Engineer: The target is Mu-like prophage protein gp36 from Cardiobacteriaceae: MNYCTARDLIAHANRASLITQLAGNDYGALPAPAATLDYFETGNAAPGYEDTLAALKARTEQAITLASGDIDGYLALLPGLQLPPQTLHAACMDMALFRLCERLEEESVIKQLNDSRHAYFNRLITGRAAVKNNPGYGSAQTTAPAAVFTDEQLRGY

The starting minibinder is: GFYDFDAKDYFKKVDAIEDKLEDLAKDKNKKSAEFKKNADKLEVQADKLFDDFDDYYLANPDDFDDEDDLDKIFKNQDRILDLFVKLIL

Folding the sequences together gives this model.
Amino acid sequence: MNYCTARDLIAHANRASLITQLAGNDYGALPAPAATLDYFETGNAAPGYEDTLAALKARTEQAITLASGDIDGYLALLPGLQLPPQTLHAACMDMALFRLCERLEEESVIKQLNDSRHAYFNRLITGRAAVKNNPGYGSAQTTAPAAVFTDEQLRGY
Amino acid sequence: GFYDFDAKDYFKKVDAIEDKLEDLAKDKNKKSAEFKKNADKLEVQADKLFDDFDDYYLANPDDFDDEDDLDKIFKNQDRILDLFVKLIL
Repeated sequence: MNYCTARDLIAHANRASLITQLAGNDYGALPAPAATLDYFETGNAAPGYEDTLAALKARTEQAITLASGDIDGYLALLPGLQLPPQTLHAACMDMALFRLCERLEEESVIKQLNDSRHAYFNRLITGRAAVKNNPGYGSAQTTAPAAVFTDEQLRGY
Repeated sequence: GFYDFDAKDYFKKVDAIEDKLEDLAKDKNKKSAEFKKNADKLEVQADKLFDDFDDYYLANPDDFDDEDDLDKIFKNQDRILDLFVKLIL
């Protein structure tokens, strides 16, 4: 299941002024951001940009598929939990943006936001394990994370 | 930039959501449909606030040279997430 759309993701990238940076050396230049967004909205490619836009759309769809696969992997460890669709959509938007922009994200905001979304799901998994070990659930539970130990949950700001 | 981030307004809204989550966490009937509806509503409100921050931060990474505001934002997000973990178990 995909938790966001290519249209939403490219709009997300546009709000961050990232569209012009999404052109790859192998794909040639993209048209202006407005024409790129129009392609994702309508399927109409600006003349001369048909291959570049199709390649970007394929990259965008692959990023969404991979991010959604990560979310599915987390949710498989949380059976019976029903998160709001908006929560899953927002997580997918940041996680897919990271996959779409991997060459741009060395110590970047994109990577930091992606890591925060992964940390969210790992917190749910750890909290689920804490409840199973203490059916009365309260502040008395101090059990370590139940799943594979993850360092991204050590944000002690 | 085109959109300005108002940190004081952000923290005011986060604090209001946190207060409501703490009150909801004291509800005895955590299996009810009304509890779930209220928890989901607060999570959607928090998600929108976090998304507005994400959009602004992505567009304006240099606006956060004062690390104190970033630290406060991430600490508040962590507290909100911890409350949601307690509510949805």

Analyst: All structures and effects on binding here are a model's predictions, presumably reasonable but not measured.

Engineer: Are the binder mutations p.Leu58Phe, p.Gln77Arg and p.Leu89Ser together harmful or helpful to the complex?

Analyst: Helpful, as predicted, and this mutant becomes the current lead. Phe58 keeps the leucine's contacts with target Val109, Ile110 and Leu113, and trades Leu97 for Ala16. Arg77 grazes target Asp94, Leu113 and Ser116, where glutamine had no consistent partner. Ser89 stays beside target Gly127 and exchanges Val131 for Arg128. The binder also repositions, and no single mutation can take the credit.

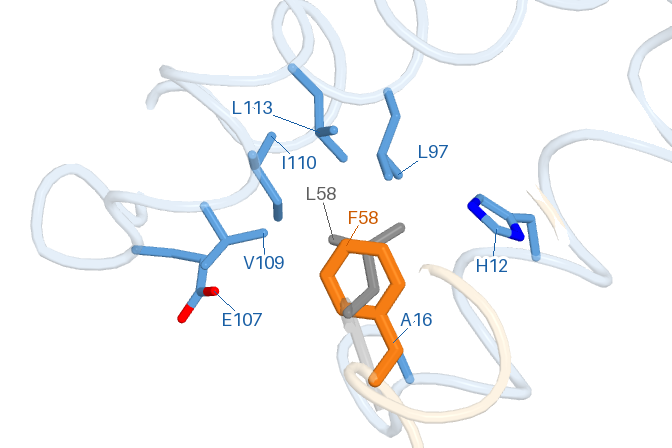
The p.Leu58Phe site, with the old side chain gray, the new one orange and target residues, including Ala16, Leu97, Val109, Ile110 and Leu113, blue. In every panel, a dashed line is a polar contact in that particular model; only those that persist from model to model count as bonds in the text.

Engineer: Can p.Tyr57Asp, p.Arg79His and p.Leu83Met be regarded as beneficial for engaging the target?

Analyst: No, they are predicted to be very detrimental, and the mutant cannot be placed reliably on the target. Of the replaced residues, only Tyr57 made regular contact, with target Val109. Aspartate is a poor partner for valine, but the other mutations may also contribute.

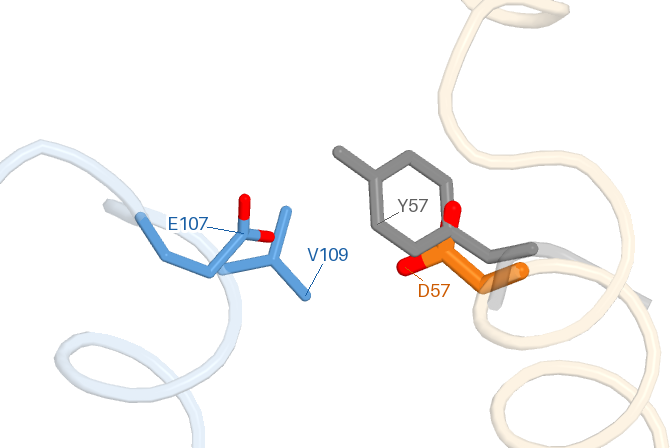
The p.Tyr57Asp site near target Glu107 and Val109, with the mutant overlaid on the earlier pose.

Engineer: Is p.Asp54Tyr likely to be harmful to binding?

Analyst: No, a large benefit is predicted, making this the current lead. The aspartate touched target Leu113 but sat near another negative charge, target Asp94. Tyrosine rests against target His12, Ala16, Leu97 and Leu113 and hydrogen-bonds to the His12 backbone. As the binder resettles, its Arg77 forms a salt bridge with target Asp94. The gain plausibly comes from relieving repulsion while filling a largely nonpolar site.

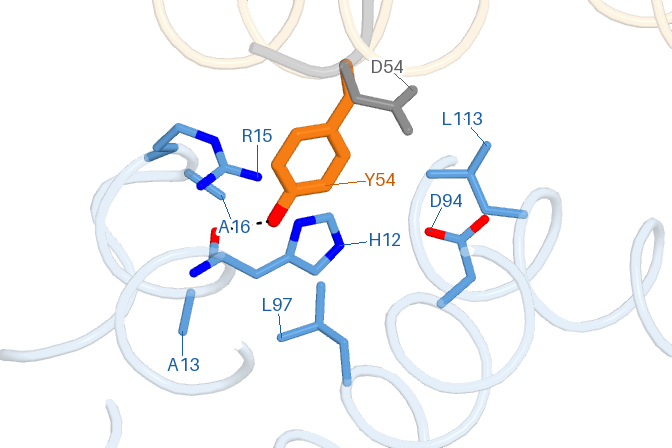
The p.Asp54Tyr site with target His12, Ala16, Asp94, Leu97 and Leu113.

Engineer: Does p.Lys48Arg harm or help the complex?

Analyst: Neither; the prediction is roughly neutral, so the current lead stays. The positive charge is conserved, and neither side chain consistently touches the target.

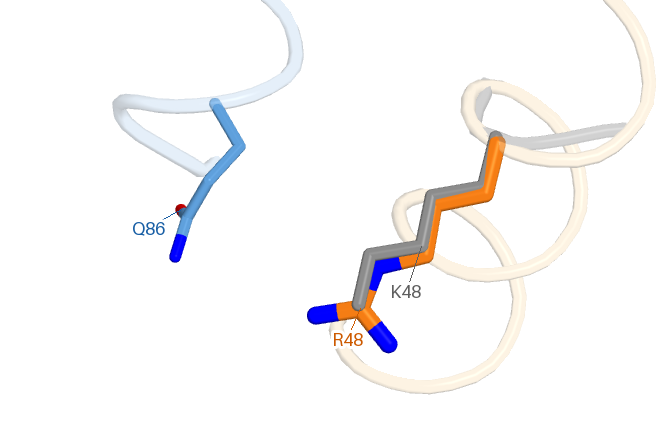
The p.Lys48Arg site with target Gln86.

Engineer: Can p.Phe74Ser be considered beneficial for engagement?

Analyst: No, it is strongly detrimental in the model. Phenylalanine covered target Val109, Gln112 and Leu113, whereas serine offers only a hydrogen bond to Gln112. The binder moves, losing the bond from its Tyr54 to target His12 and the salt bridge from its Asp51 to target Arg15. A small polar group apparently cannot replace the ring's broad surface.

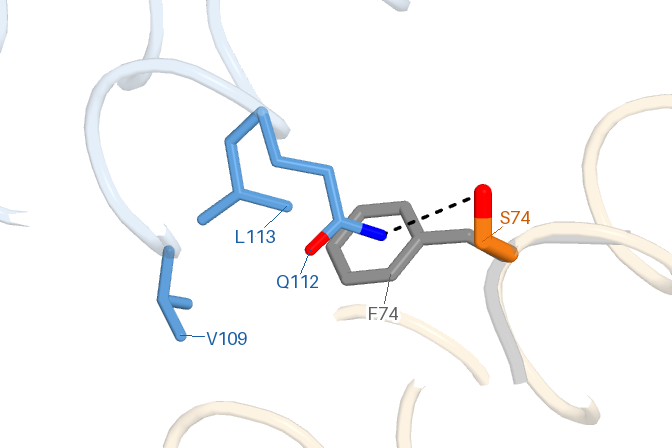
The p.Phe74Ser site with target Val109, Gln112 and Leu113.

Engineer: Are p.Asp51Glu, p.Phe58Leu and p.Arg77Lys together likely to harm binding?

Analyst: Yes, severe harm is predicted. Glu51 preserves the salt bridge to target Arg15, and Leu58 keeps target Ala16, Val109 and Ile110 while losing Glu107. Lys77 gives up arginine's salt bridge to target Asp94 and hydrogen bond to Ser116, yet remains near the positive Arg117. Arginine's broader bonding group may matter, though the combined mutations and an altered pose leave that unproven.

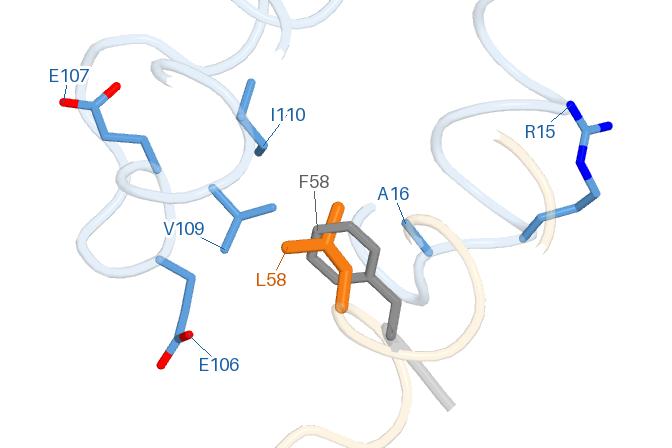
The p.Phe58Leu site with target Ala16, Glu107, Val109 and Ile110.

Engineer: Is p.Val85Ala harmful or helpful to the complex?

Analyst: Helpful, according to the prediction, and it is carried into the current lead. Alanine touches the same target residues as valine: Tyr120, Arg123 and Leu124. Binder Arg77 gains a hydrogen bond to the target's Leu113 backbone, and binder Leu81 reaches target Ser116. The smaller side chain may let this binder helix sit more snugly.

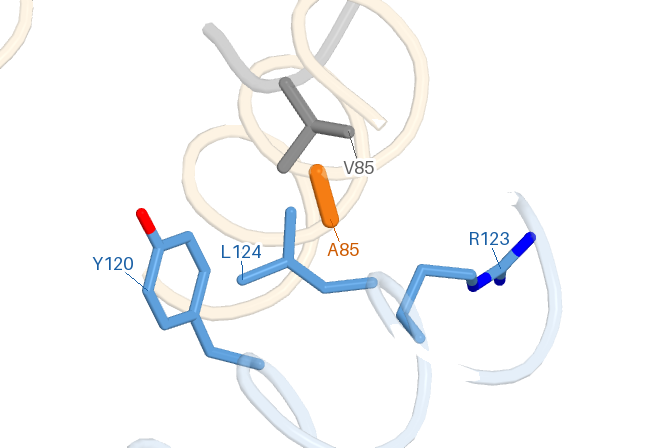
The p.Val85Ala site with target Tyr120, Arg123 and Leu124.

Engineer: Can p.Glu43Arg be regarded as beneficial for engaging the target?

Analyst: No, it is predicted to be detrimental. Glutamate lay against target Thr87 and hydrogen-bonded to Tyr120; arginine instead meets Pro84 and Gln86. The binder shifts, its Asp40 and Val44 leave target Pro84, and its Lys36 loses a hydrogen bond to the target's Gln82 backbone. Arginine, which cannot accept the tyrosine's hydrogen bond, seems to unsettle this whole edge.

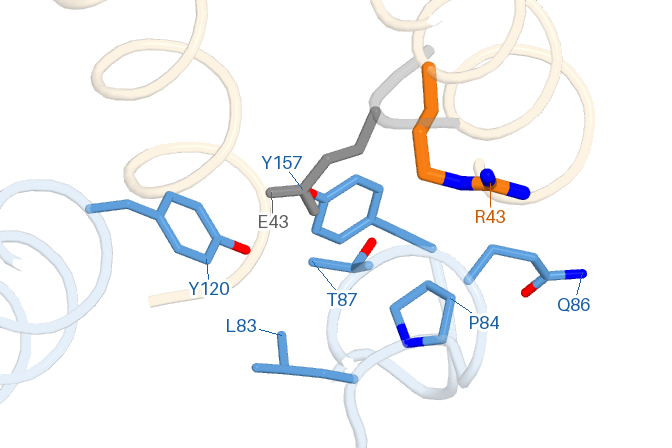
The p.Glu43Arg site with target Pro84, Gln86, Thr87 and Tyr120.

Engineer: Is combining p.Phe53Tyr, p.Asp55Glu and p.Ser89Ala likely to be harmful?

Analyst: Yes, binding is expected to suffer. Tyr53 loses phenylalanine's faint contact with target Val109. Glu55 touches target Arg15 without the aspartate's salt bridge, and binder Asp51 loses its bridge there too. Ala89 retains serine's contacts with target Leu124 and Gly127 and its backbone hydrogen bond to Arg128. The disrupted charge pairing is a plausible cause, but is not isolated.

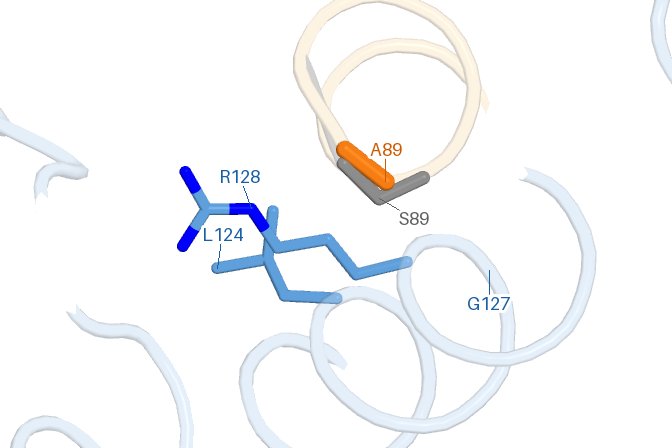
The p.Ser89Ala site with target Leu124, Gly127 and Arg128, with the old binder overlaid on the new pose.

Engineer: Do p.Ser32Phe, p.Asp40Leu and p.Ser89Lys together harm or help the complex?

Analyst: They harm it greatly in the prediction. Position 32 has no regular partner either way, and Leu40 touches target Pro84 as aspartate did. Lys89 keeps target Gly127 and reaches Val131, but loses Leu124 and the backbone bond to Arg128. The binder moves, separating its Glu43 from target Thr87 and Tyr120. A long, positive residue may fit poorly near the target's arginines, though blame cannot be assigned.

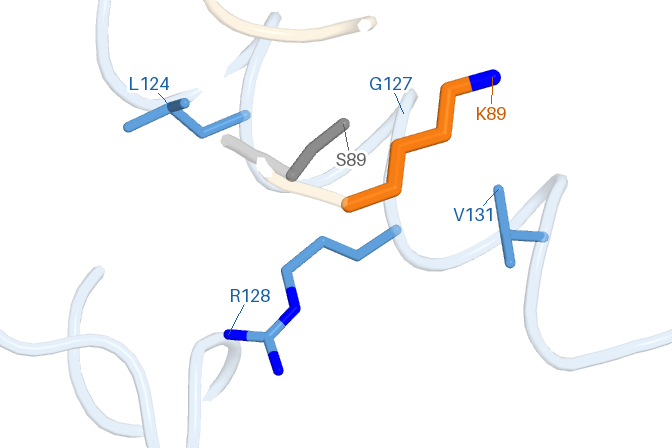
The p.Ser89Lys site with target Leu124, Gly127, Arg128 and Val131.

Engineer: Can p.Lys86Glu be counted as beneficial for engagement?

Analyst: No, it is predicted to be inconsequential. It removes a positive charge near target Arg123, but glutamate finds no lasting partner. That repulsion probably costs little, and the current lead keeps lysine.

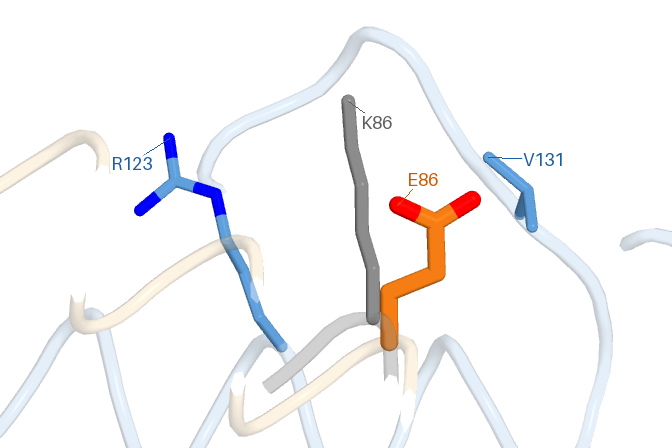
The p.Lys86Glu site with target Arg123 and Val131.

Engineer: Is p.Phe74Tyr likely to hurt binding?

Analyst: No, it is likely neutral in the model, so phenylalanine stays. Tyrosine still covers target Val109 and Gln112, although it loses Leu113 and binder Asp78 loses its hydrogen bond to target Ser116. Set beside the serine mutant, this suggests that the ring matters and an added hydroxyl is tolerated.

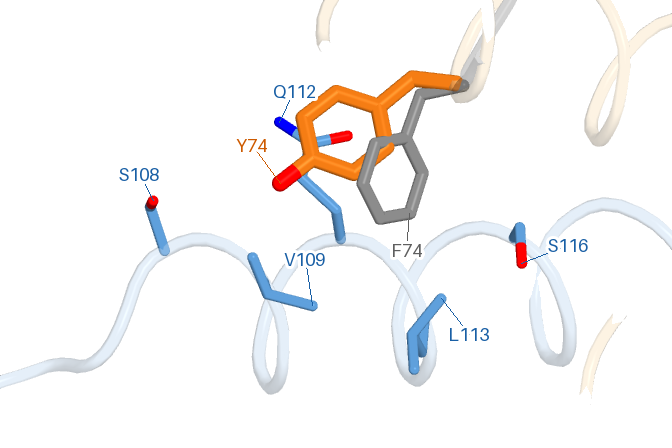
The p.Phe74Tyr site with target Val109, Gln112, Leu113 and Ser116.

Engineer: Is p.Asp47Tyr harmful or helpful to the complex?

Analyst: Very harmful, as modelled. Aspartate touched target Ala90, hydrogen-bonded to Thr87 and formed a salt bridge with Arg117. Tyrosine contacts target Gln86, Thr87 and Ala90, but has only a hydrogen bond to Arg117, and binder Lys36 loses its bond to target Gln82. Unlike the aspartate at binder position 54, this one had a complementary charge nearby, which probably explains the opposite outcome.

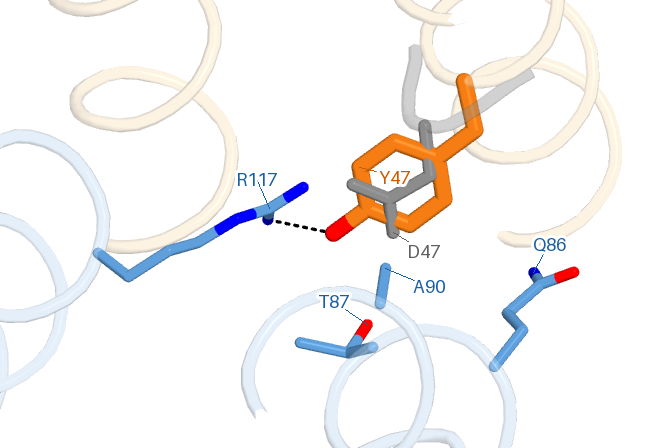
The p.Asp47Tyr site with target Gln86, Thr87, Ala90 and Arg117.

Engineer: Can p.Glu34Ser, p.Tyr57Phe and p.Arg77Pro be regarded as beneficial?

Analyst: No, the predicted effect is severely detrimental, with no trustworthy arrangement of the complex. Glu34 had no regular partner, Tyr57 touched target Val109, and Arg77 bonded to target Asp94, Leu113 and Ser116. Proline cannot make those side-chain bonds and tends to disrupt helices, so it is the main suspect, though not the only possible one.

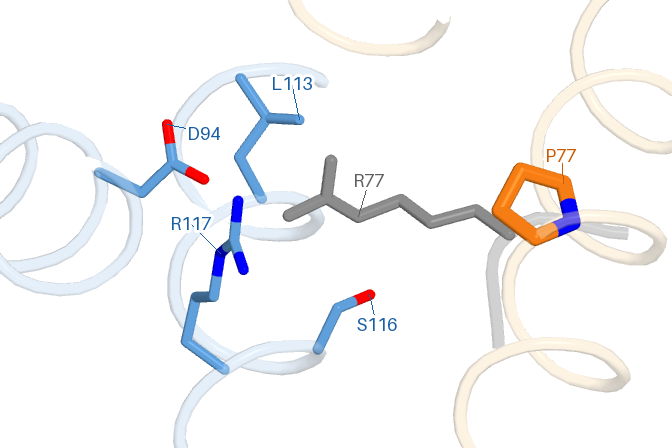
The p.Arg77Pro site with target Asp94, Leu113, Ser116 and Arg117, with the mutant overlaid on the earlier pose.

Engineer: Is p.Val44Met likely to be harmful to binding?

Analyst: Yes, the model indicates a large loss. Valine nestled against target Pro84 and Gln86, while methionine keeps only Gln86. Binder Asp47 also loses its contact with target Ala90 and hydrogen bond to Thr87. The longer side chain may disturb a close fit.

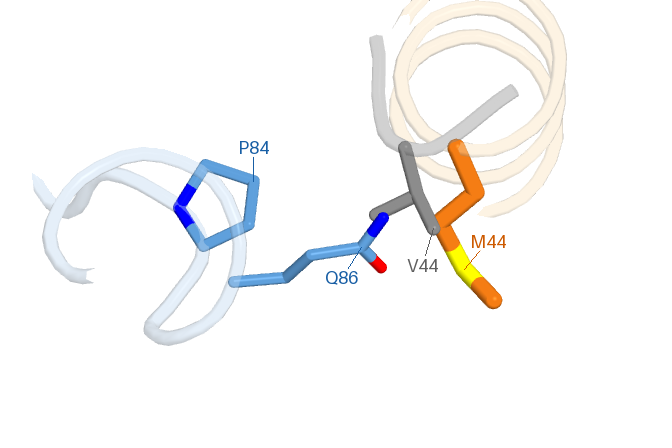
The p.Val44Met site with target Pro84 and Gln86.

Engineer: Does p.Ala85Leu harm or help the complex?

Analyst: It is predicted to do considerable harm. Leucine keeps target Arg123 but loses alanine's contacts with Tyr120 and Leu124. The binder is displaced, and its Arg77 no longer pairs with target Asp94. Alanine outperforms valine here and leucine falls far behind alanine, which suggests limited room.

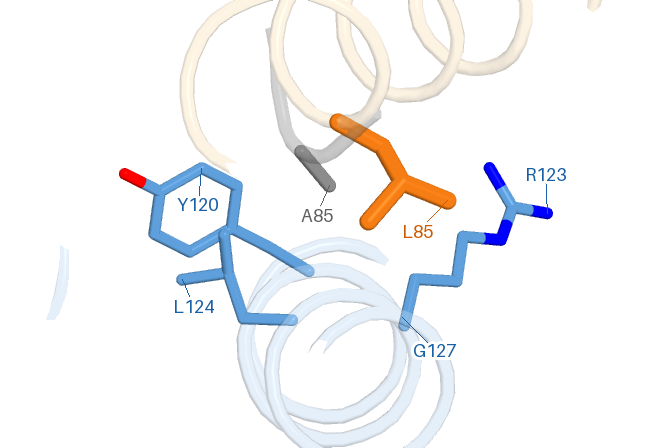
The p.Ala85Leu site with target Tyr120, Arg123 and Leu124.

Engineer: Can p.Asp55Trp be considered beneficial for engaging the target?

Analyst: No, it is highly detrimental in the prediction. Tryptophan spreads over target His12, Arg15 and Ala16 but sacrifices the salt bridge to Arg15. The binder reorients, and its Tyr54 loses target Ala16 and the bond to the His12 backbone. The large ring may be competing with that neighbour for space.

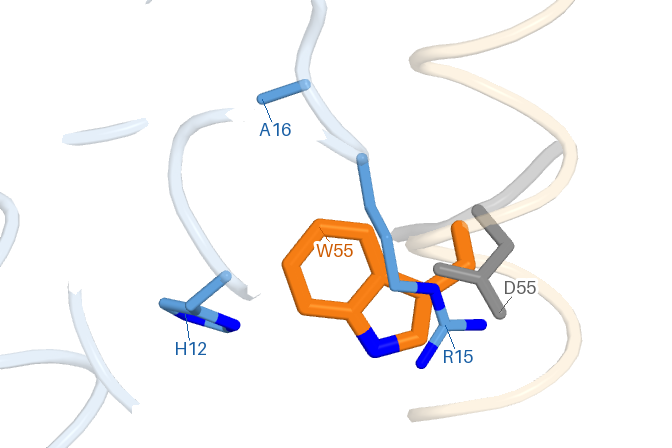
The p.Asp55Trp site with target His12, Arg15 and Ala16.

Engineer: Is p.Lys31Asn likely to be harmful?

Analyst: No, it is expected to be neutral and is not kept. Neither residue at this binder loop position makes sustained contact with the target.

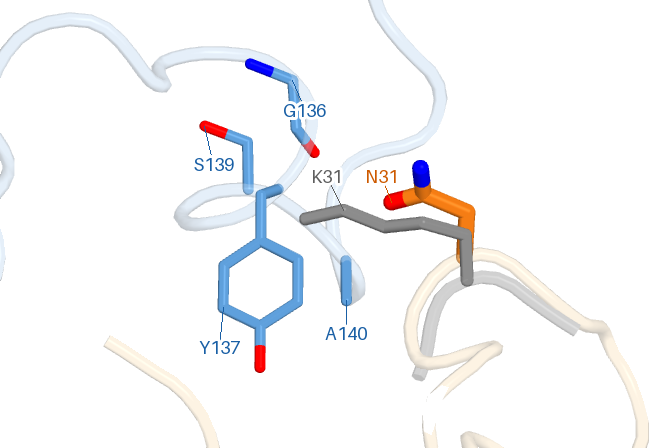
The p.Lys31Asn site with target Gly136, Tyr137, Ser139 and Ala140.

Engineer: Which design is best overall?

Analyst: The one carrying p.Asp54Tyr, p.Leu58Phe, p.Gln77Arg, p.Val85Ala and p.Leu89Ser. It is predicted to be far better than the start, with a confidently modelled interface.

Its sequence is: GFYDFDAKDYFKKVDAIEDKLEDLAKDKNKKSAEFKKNADKLEVQADKLFDDFYDYYFANPDDFDDEDDLDKIFKNRDRILDLFAKLIS

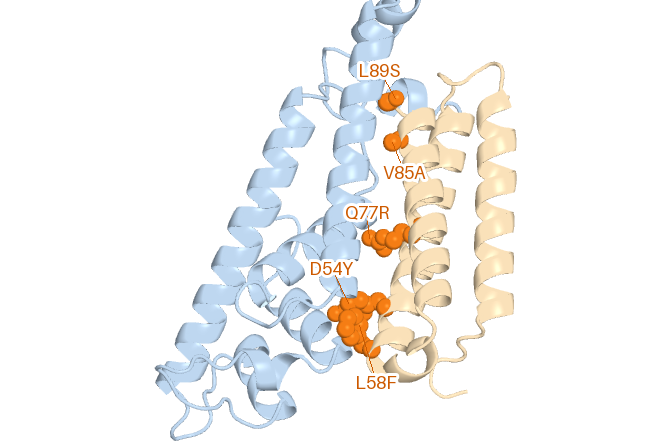
The final complex, with the target pale blue, the binder pale orange and the side chains that differ from the start as orange spheres.

Engineer: What does this target want from a binder?

Analyst: The predictions favor aromatic cover for its nonpolar surface: binder Tyr54 against target His12, Ala16, Leu97 and Leu113, and phenylalanine or tyrosine at binder position 74 over target Val109 and Gln112. Binder Tyr57 and Phe58 adjoin target Val109 too, though their individual value is not isolated.

Around that patch, they favor matched polar groups: binder Asp47 with target Arg117, binder Asp51 and Asp55 with target Arg15, and binder Glu43 with target Tyr120. Binder Arg77 appears to suit target Asp94 and Ser116, but it only changes alongside other mutations. Compact residues fare best at the close approaches, with valine at binder position 44, alanine at 85 and, less certainly, serine at 89.

The predictions argue against an acid at binder position 54, arginine at 43, a small polar residue at 74, larger side chains at 44 or 85, and trading the salt bridges at 47 or 55 for aromatic bulk. The mutations at binder positions 31, 48 and 86 make little predicted difference.